# Shaping a minibinder against the Ecm29 N-terminal domain

A phenylalanine sits at the heart of this site, with leucine, valine and methionine side chains nearby and polar residues around the rim. It belongs to the target, a proteasome component Ecm29 N-terminal domain-containing protein from flowering plants (Mesangiospermae). The binder was a 69-residue miniprotein with three helices. All structures and outcomes here were computed, so every effect on binding is a prediction.

Target sequence: MADSSSSSAASTAVASSDSEREELLDRMLTRLALCDDSKLQPLLSKLLPLTISSLSSQSPAVRNKVLEILSHVNKRVKHQLEIGLPLLELWKLYSEANAAPMVRNFCIVYIEMAFERVHGKEKEDLVPLLVVNISKLPHQHQEIILRIATKA

Starting binder: MTKEERREIFREAIIEIMASLYRQLGYSDDEARREARKLARLFDPELQAELTDEEAREILKALKEMRAQ

Structure prediction before any mutation:
Amino acid sequence: MADSSSSSAASTAVASSDSEREELLDRMLTRLALCDDSKLQPLLSKLLPLTISSLSSQSPAVRNKVLEILSHVNKRVKHQLEIGLPLLELWKLYSEANAAPMVRNFCIVYIEMAFERVHGKEKEDLVPLLVVNISKLPHQHQEIILRIATKA
Amino acid sequence: MTKEERREIFREAIIEIMASLYRQLGYSDDEARREARKLARLFDPELQAELTDEEAREILKALKEMRAQ
């Protein structure tokens, strides 16, 4: 407990936006910890894209908070299979031109999870978008998209 | 602890978190880690900021807890 939060400010310039991001993520972790299962899906629609996009941060404190949040999310949804994941929001994040490979990796895996839990038009609207540019994607992501498309 | 060791600790934590998703998709523990490692080949560790020794030790504790579950 002597190691209460440390940023790498001493060796590099620390942007106030990194500190603000860490605080935002900390508040979202608190909301997650206090959230009833019945309200989890709306919370995840905002929390999950925010958390995954923060993996591109150069701040180790921000990245550590992301790991903590994602670990809790995965535990919370493991036994709640009817809780939907924010498929369209994740695809938007995946599709950003400058998305980091780590961000895209988490997006595409959560998208596969979302297809197991999402019904209706969002699923139908998204499969063609995944496939139309598939040849331009890494082989590992092509495999995932083909799994999703064959199950749809 | 070396720079490379600290990067590997972070990489392993990312792999465990992705593997937990694959386990929920029905993969065994070993299969889930293999799938997560295939994806982990895509990110470039040089694009990530260097962890401090303290931060790496915190992640290592969390990683041991994730693996014990």

At the start, binder helix 1 lay across that phenylalanine, F106, and target L67, V109 and M113. Helix 2 reached target N105 and the stretch from P138 to I144, while helix 3 touched target P60, N64 and L67. Each variant was built from the running best and compared with it.

## Helix 2 and the flanking contacts

The first variant was L42S+F43V+A49N+M66F. Binder L42 had rested on target P138, Q140 and H141, F43 on P101 and M102, and A49 on P60, while M66 grazed S71. The modelled interface deteriorated. S42 hydrogen-bonded to target N105 and F66 packed on S71, but V43 kept only M102 and N49 found no steady partner. Binder K38 also lost its salt bridge to target E143. The lost packing may have outweighed the gains.

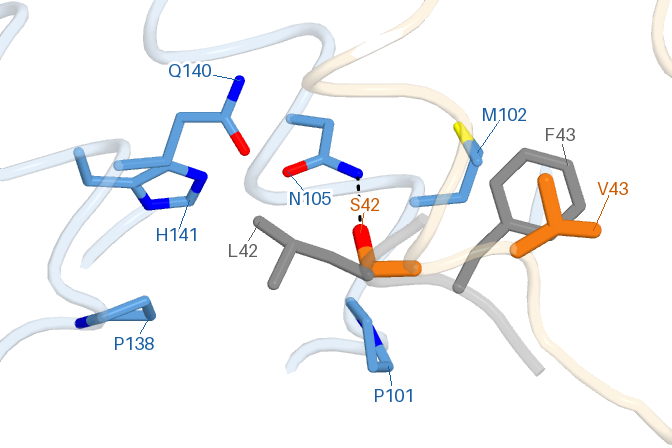
L42S and F43V near target P101, M102, N105 and H141, with old side chains gray, new ones orange and target residues blue. The close-ups each come from a single predicted structure, whose polar contacts are dashed; a bond that most other predictions lack is treated as absent in the text.

L42Q+E50Q changed the same leucine and a loop glutamate that only brushed target P60. This variant scored far below the running best. Q42 hydrogen-bonded to target Q140 but gave up the leucine's packing, and the K38 salt bridge disappeared again. Q50 remained peripheral. A polar side chain at 42 was plausibly a poor substitute for a hydrophobic one.

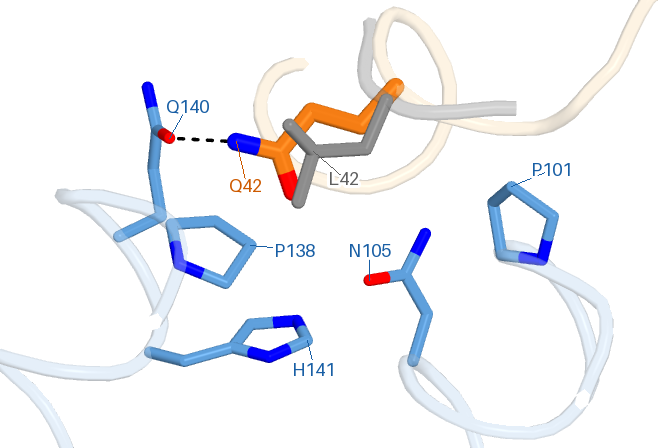
L42Q beside target P138, Q140 and H141.

Q24E+L39R+L42I+Q69G came next. Binder Q24 had hydrogen-bonded to the backbone of target N74 and leaned on K78 and M113. L39 had packed on target N105 and I144, with a backbone hydrogen bond to N105. L42 had its starting contacts, and Q69 just reached target K75. The modelled interface deteriorated sharply, leaving no reliable binding arrangement. Glutamate lacks glutamine's hydrogen-bond donor, and arginine put a charge where leucine had packed, so either could have contributed.

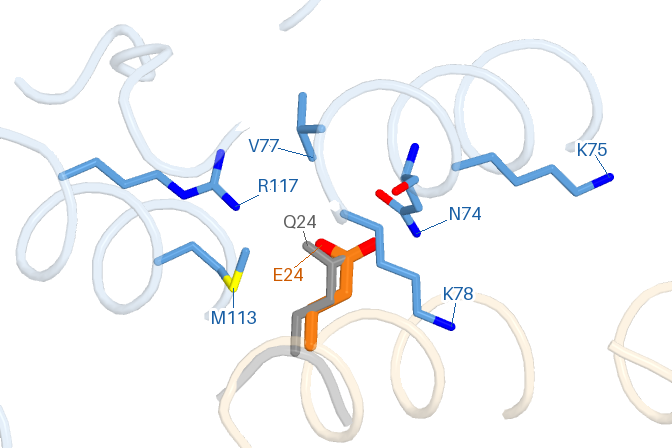
Q24E near target N74, K78 and M113, with the variant overlaid on the earlier design's pose.

In L25S+L39N+Q48Y+A49R, the replaced residues were L25, which lay against target E112 and M113; L39, on N105 and I144; Q48, hydrogen-bonded to R63; and A49, on P60. The result scored far below the running best, and the binder could not be placed with confidence. Making two interface leucines small and polar probably removed useful packing, and R49 may have been repelled by target R63.

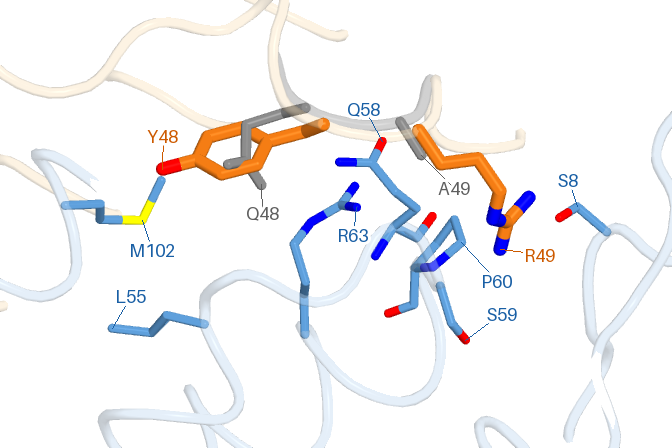
Q48Y and A49R near target Q58, P60 and R63, superimposed on the earlier design's pose.

F43Y+E54Y+E55M+Q69E altered the phenylalanine on target P101 and M102, a glutamate with no lasting contact, another on target P60, and the glutamine near K75. The modelled interface deteriorated greatly, with no dependable pose. The added hydroxyl at 43 might have been hard to accommodate against proline and methionine, but no swap could be singled out.

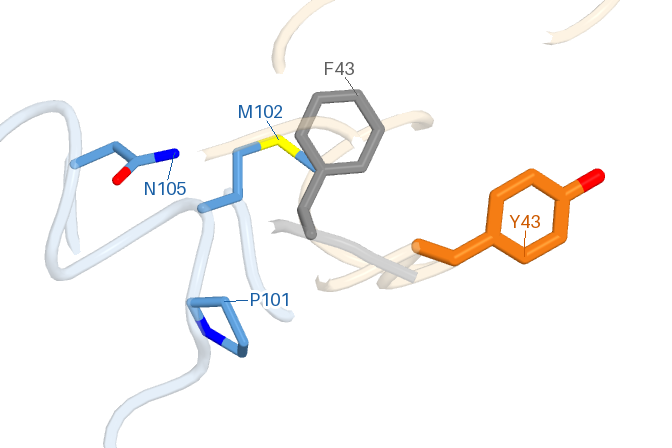
F43Y by target P101, M102 and N105, with the variant placed in the earlier design's pose.

Y27W+E35I replaced a loop tyrosine that skimmed target R147 and a glutamate close to the like-charged target E143. It scored far below the running best, and its placement was uncertain. Removing a repulsion would normally help, so the original contacts did not explain this result.

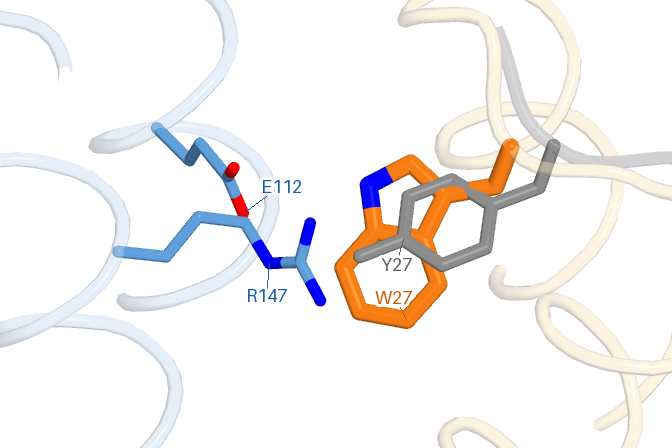
Y27W near target E112 and R147.

## Helix 1 and its neighbors along the central patch

L25R+L39D put charges in place of the leucine on target E112 and M113 and the leucine on target N105 and I144. The modelled interface deteriorated severely, and no trustworthy complex emerged. Arginine could in principle have paired with E112, but the result suggested that at least one of these positions needed hydrophobic packing.

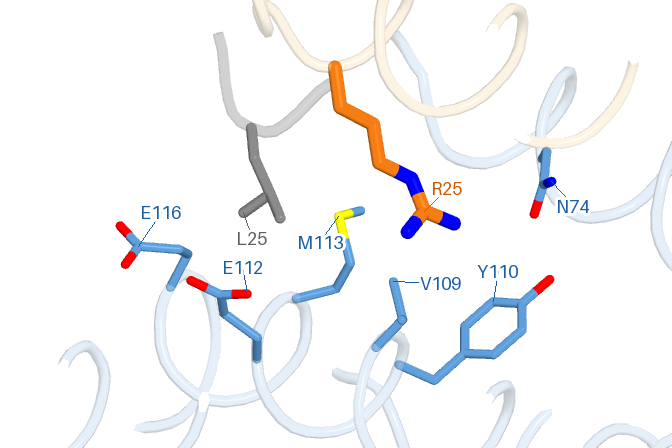
L25R near target E112, M113 and E116, overlaid on the earlier design's pose.

The next variant was S20Q+L21V+F43A+I59A. Binder S20 had hydrogen-bonded to target N74, and L21 had packed on N74, V109, Y110 and M113. F43 had covered target P101 and M102, and I59 had touched N64 and L67. The modelled interface improved, and all four swaps were carried forward.

Q20 kept the hydrogen bond and added packing on target N74. V21 retained V109, Y110 and M113, A43 still met M102, and A59 fell out of steady contact. Binder I17 gained target S71, and M18 gained V109. Smaller side chains may have let helix 1 settle differently while the longer glutamine held the rim, though the credit belonged to the set.

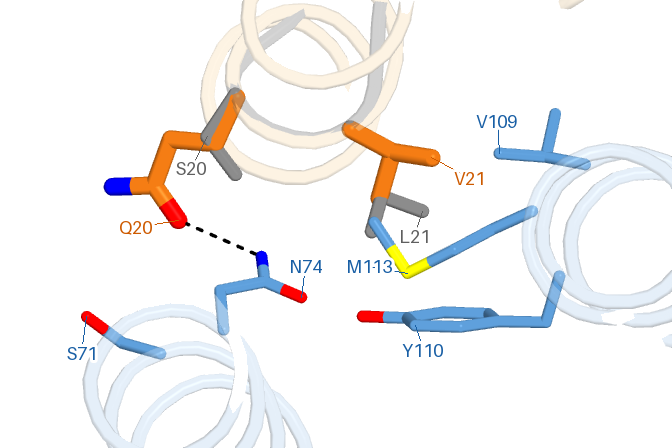
L21V and S20Q against target N74, V109, Y110 and M113.

V21I+L51F enlarged the valine on target V109, Y110 and M113, along with a loop leucine that by then had no steady contact. This scored far below the new running best. I21 touched target N74 and Y110 but lost V109 and M113, and binder M18 also lost V109. F51 found no stable partner. The extra carbon at 21 may have disturbed a close fit, although an effect of F51 on the loop remained possible.

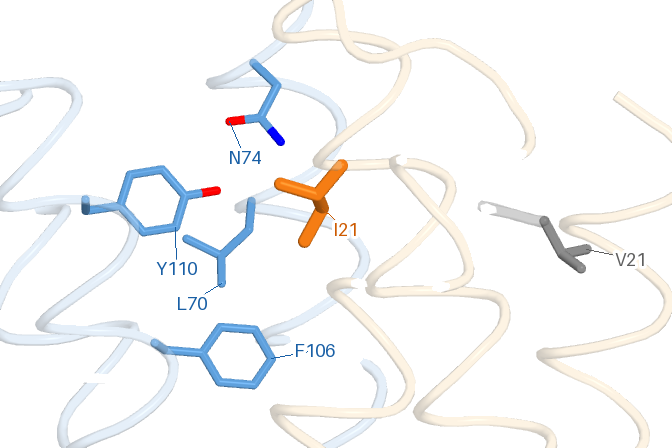
V21I near target N74, F106 and Y110, with the old binder superimposed on the new pose.

In F10R+Y22F+L51V+A59K, binder F10 had packed on target R63 and L67, and Y22 on V109, while L51 and A59 had no consistent contacts. A large deterioration of the modelled interface followed, and the binder shifted. R10 lost the aromatic packing and sat near the like-charged target R63, a likely source of trouble. F22 still met V109, and neither V51 nor K59 engaged the target steadily.

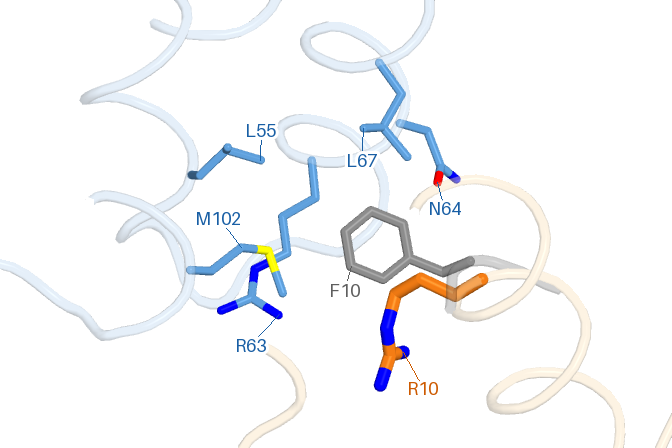
F10R next to target R63 and L67.

K38Q+L63S exchanged the lysine that formed a salt bridge with target E143 and a binder leucine without regular target contact. The modelled interface was essentially unchanged, and the running best stayed. Q38 only grazed target Q140, and S63 made no steady contact. The salt bridge therefore seemed dispensable, perhaps because water competes well for charges at a rim.

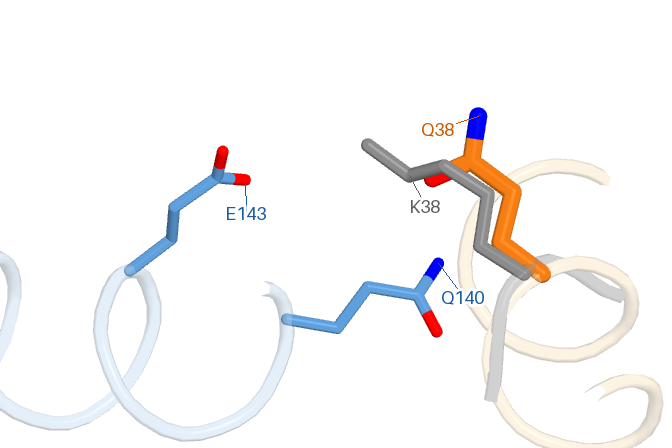
K38Q near target Q140 and E143.

## The middle of the site and the surface around M102

M18Y+A62L changed the methionine on target F106 and V109 and a helix 3 alanine with no steady partner. The variant scored above the running best and replaced it. Y18 kept both contacts, now with an aromatic ring against F106, while L62 reached target L67 and E68. Binder E35 gained a salt bridge to target R147, although the I17 backbone bond to N74, Y22 packing on V109 and L39 packing on I144 were lost. Either larger side chain could have helped by covering more surface.

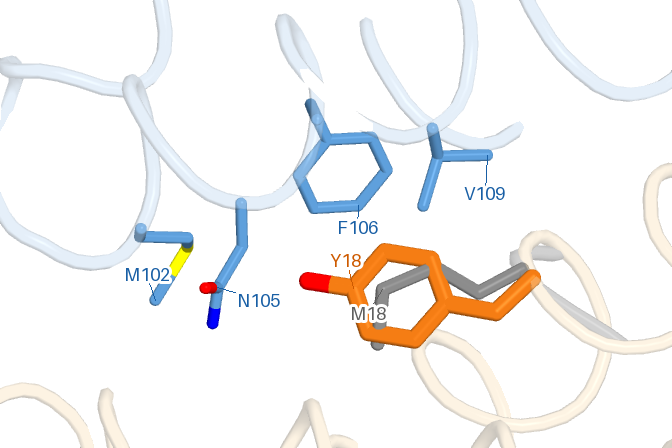
M18Y against target M102, N105, F106 and V109.

E46Y+A49V followed. In the running best, binder E46 packed on target P101 and M102, hydrogen-bonded to the M102 backbone and used its own backbone to bond with R63. A49 lightly touched target Q58 and R63. The variant scored about level and was not kept. Y46 retained only P101, and V49 brushed R63. The ring may have offset the lost hydrogen bonds, or those bonds may have contributed little.

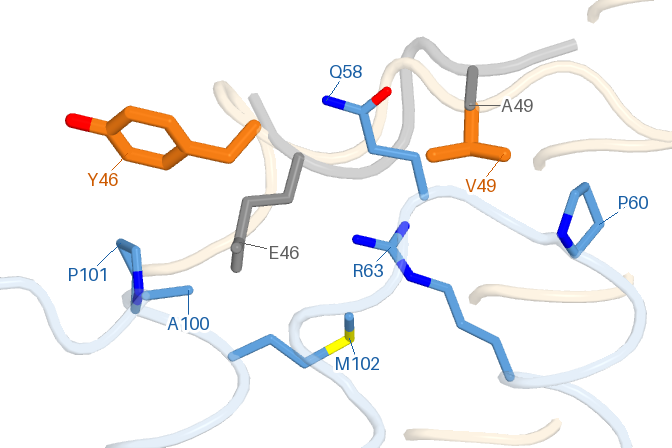
E46Y and A49V near target Q58, R63, P101 and M102.

I17G+D44E removed a side chain that packed on target L67, L70, S71 and F106, and lengthened an aspartate with no lasting target contact. The modelled interface improved, making this the running best. G17 barely reached L67 and F106, and E44 remained out of steady contact. However, binder Y18 now packed on and hydrogen-bonded to target N105, and Q20 gained a hydrogen bond to S71. Binder F10, Y18 and L25 lost target L67, V109 and E116, respectively.

Glycine usually destabilizes a helix and gives up packing. Here the space it freed may have let its neighbors seat better, though its effect was not separated from that of D44E.

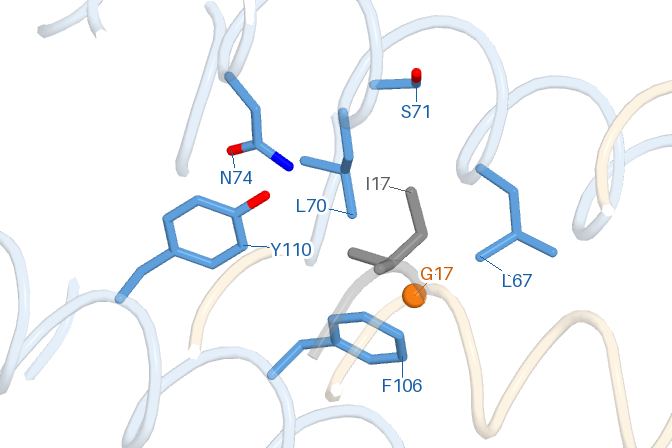
I17G facing target L67, L70, S71 and F106.

## The rim from K75 to E143

Y22D+L25V+E50L+Q69Y involved binder Y22, again on target V109; L25, on E112 and M113; E50, at the fringe of P60; and Q69, now hydrogen-bonded to S71 and resting on K75. It scored far below the running best and yielded no convincing pose. Aspartate was a poor chemical match for V109, and valine at 25 may have been too short, but the other swaps could also have mattered.

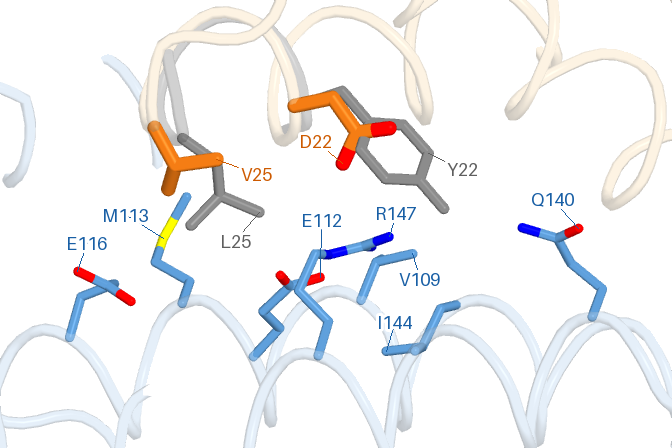
Y22D and L25V near target V109, E112 and M113, overlaid on the earlier design's pose.

E35T+L42V replaced the glutamate near target E143 and the leucine on target P138 and H141. The modelled interface held about steady, so the running best remained. T35 packed on target I144 and V42 on Q140. Elsewhere, gains such as a hydrogen bond from binder Y27 to target E112 came with losses such as binder Q24 packing on target M113. These changes apparently balanced.

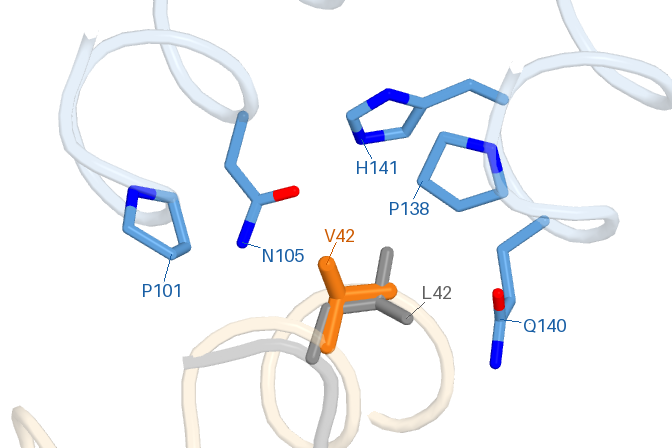
L42V beside target P138, Q140 and H141.

## What the target wants from a binder

The overall best design carried I17G+M18Y+S20Q+L21V+F43A+D44E+I59A+A62L. It scored far above the start and had a confidently predicted interface.

Final binder: MTKEERREIFREAIIEGYAQVYRQLGYSDDEARREARKLARLAEPELQAELTDEEAREALKLLKEMRAQ

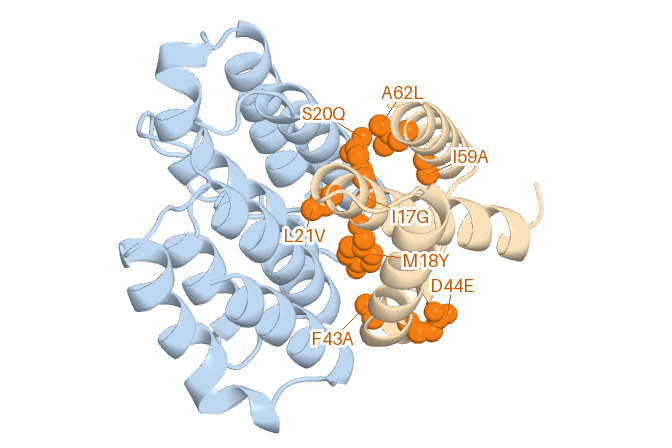
The whole final complex, with the target pale blue, the binder pale orange and side chains that differ from the start as orange spheres.

The predictions favored a closely fitted helix 1, with I14 on target L67 and M102, tyrosine at 18 on target F106 and N105, and valine at 21 on target V109, Y110 and M113. Glutamines at 20 and 24 supplied hydrogen bonds around target S71 and N74. Small residues at 17, 43 and 59 suited the model, as did a leucine at 62 reaching target N64 and E68. All of these swaps came in groups, so their individual worth remained uncertain.

The predictions also favored keeping F10 against target R63, Y22 on V109, L25 on E112 and M113, and L39 on N105, with a hydrophobic side chain at 42 facing P138 to H141. They argued against a positive charge beside target R63, polar replacements at 25, 39 or 42, and extra bulk on the valine at 21. Every variant that changed L51 or Q69 also fared poorly, always alongside other swaps. The charges facing target E143 appeared to matter less than the fit across the hydrophobic center.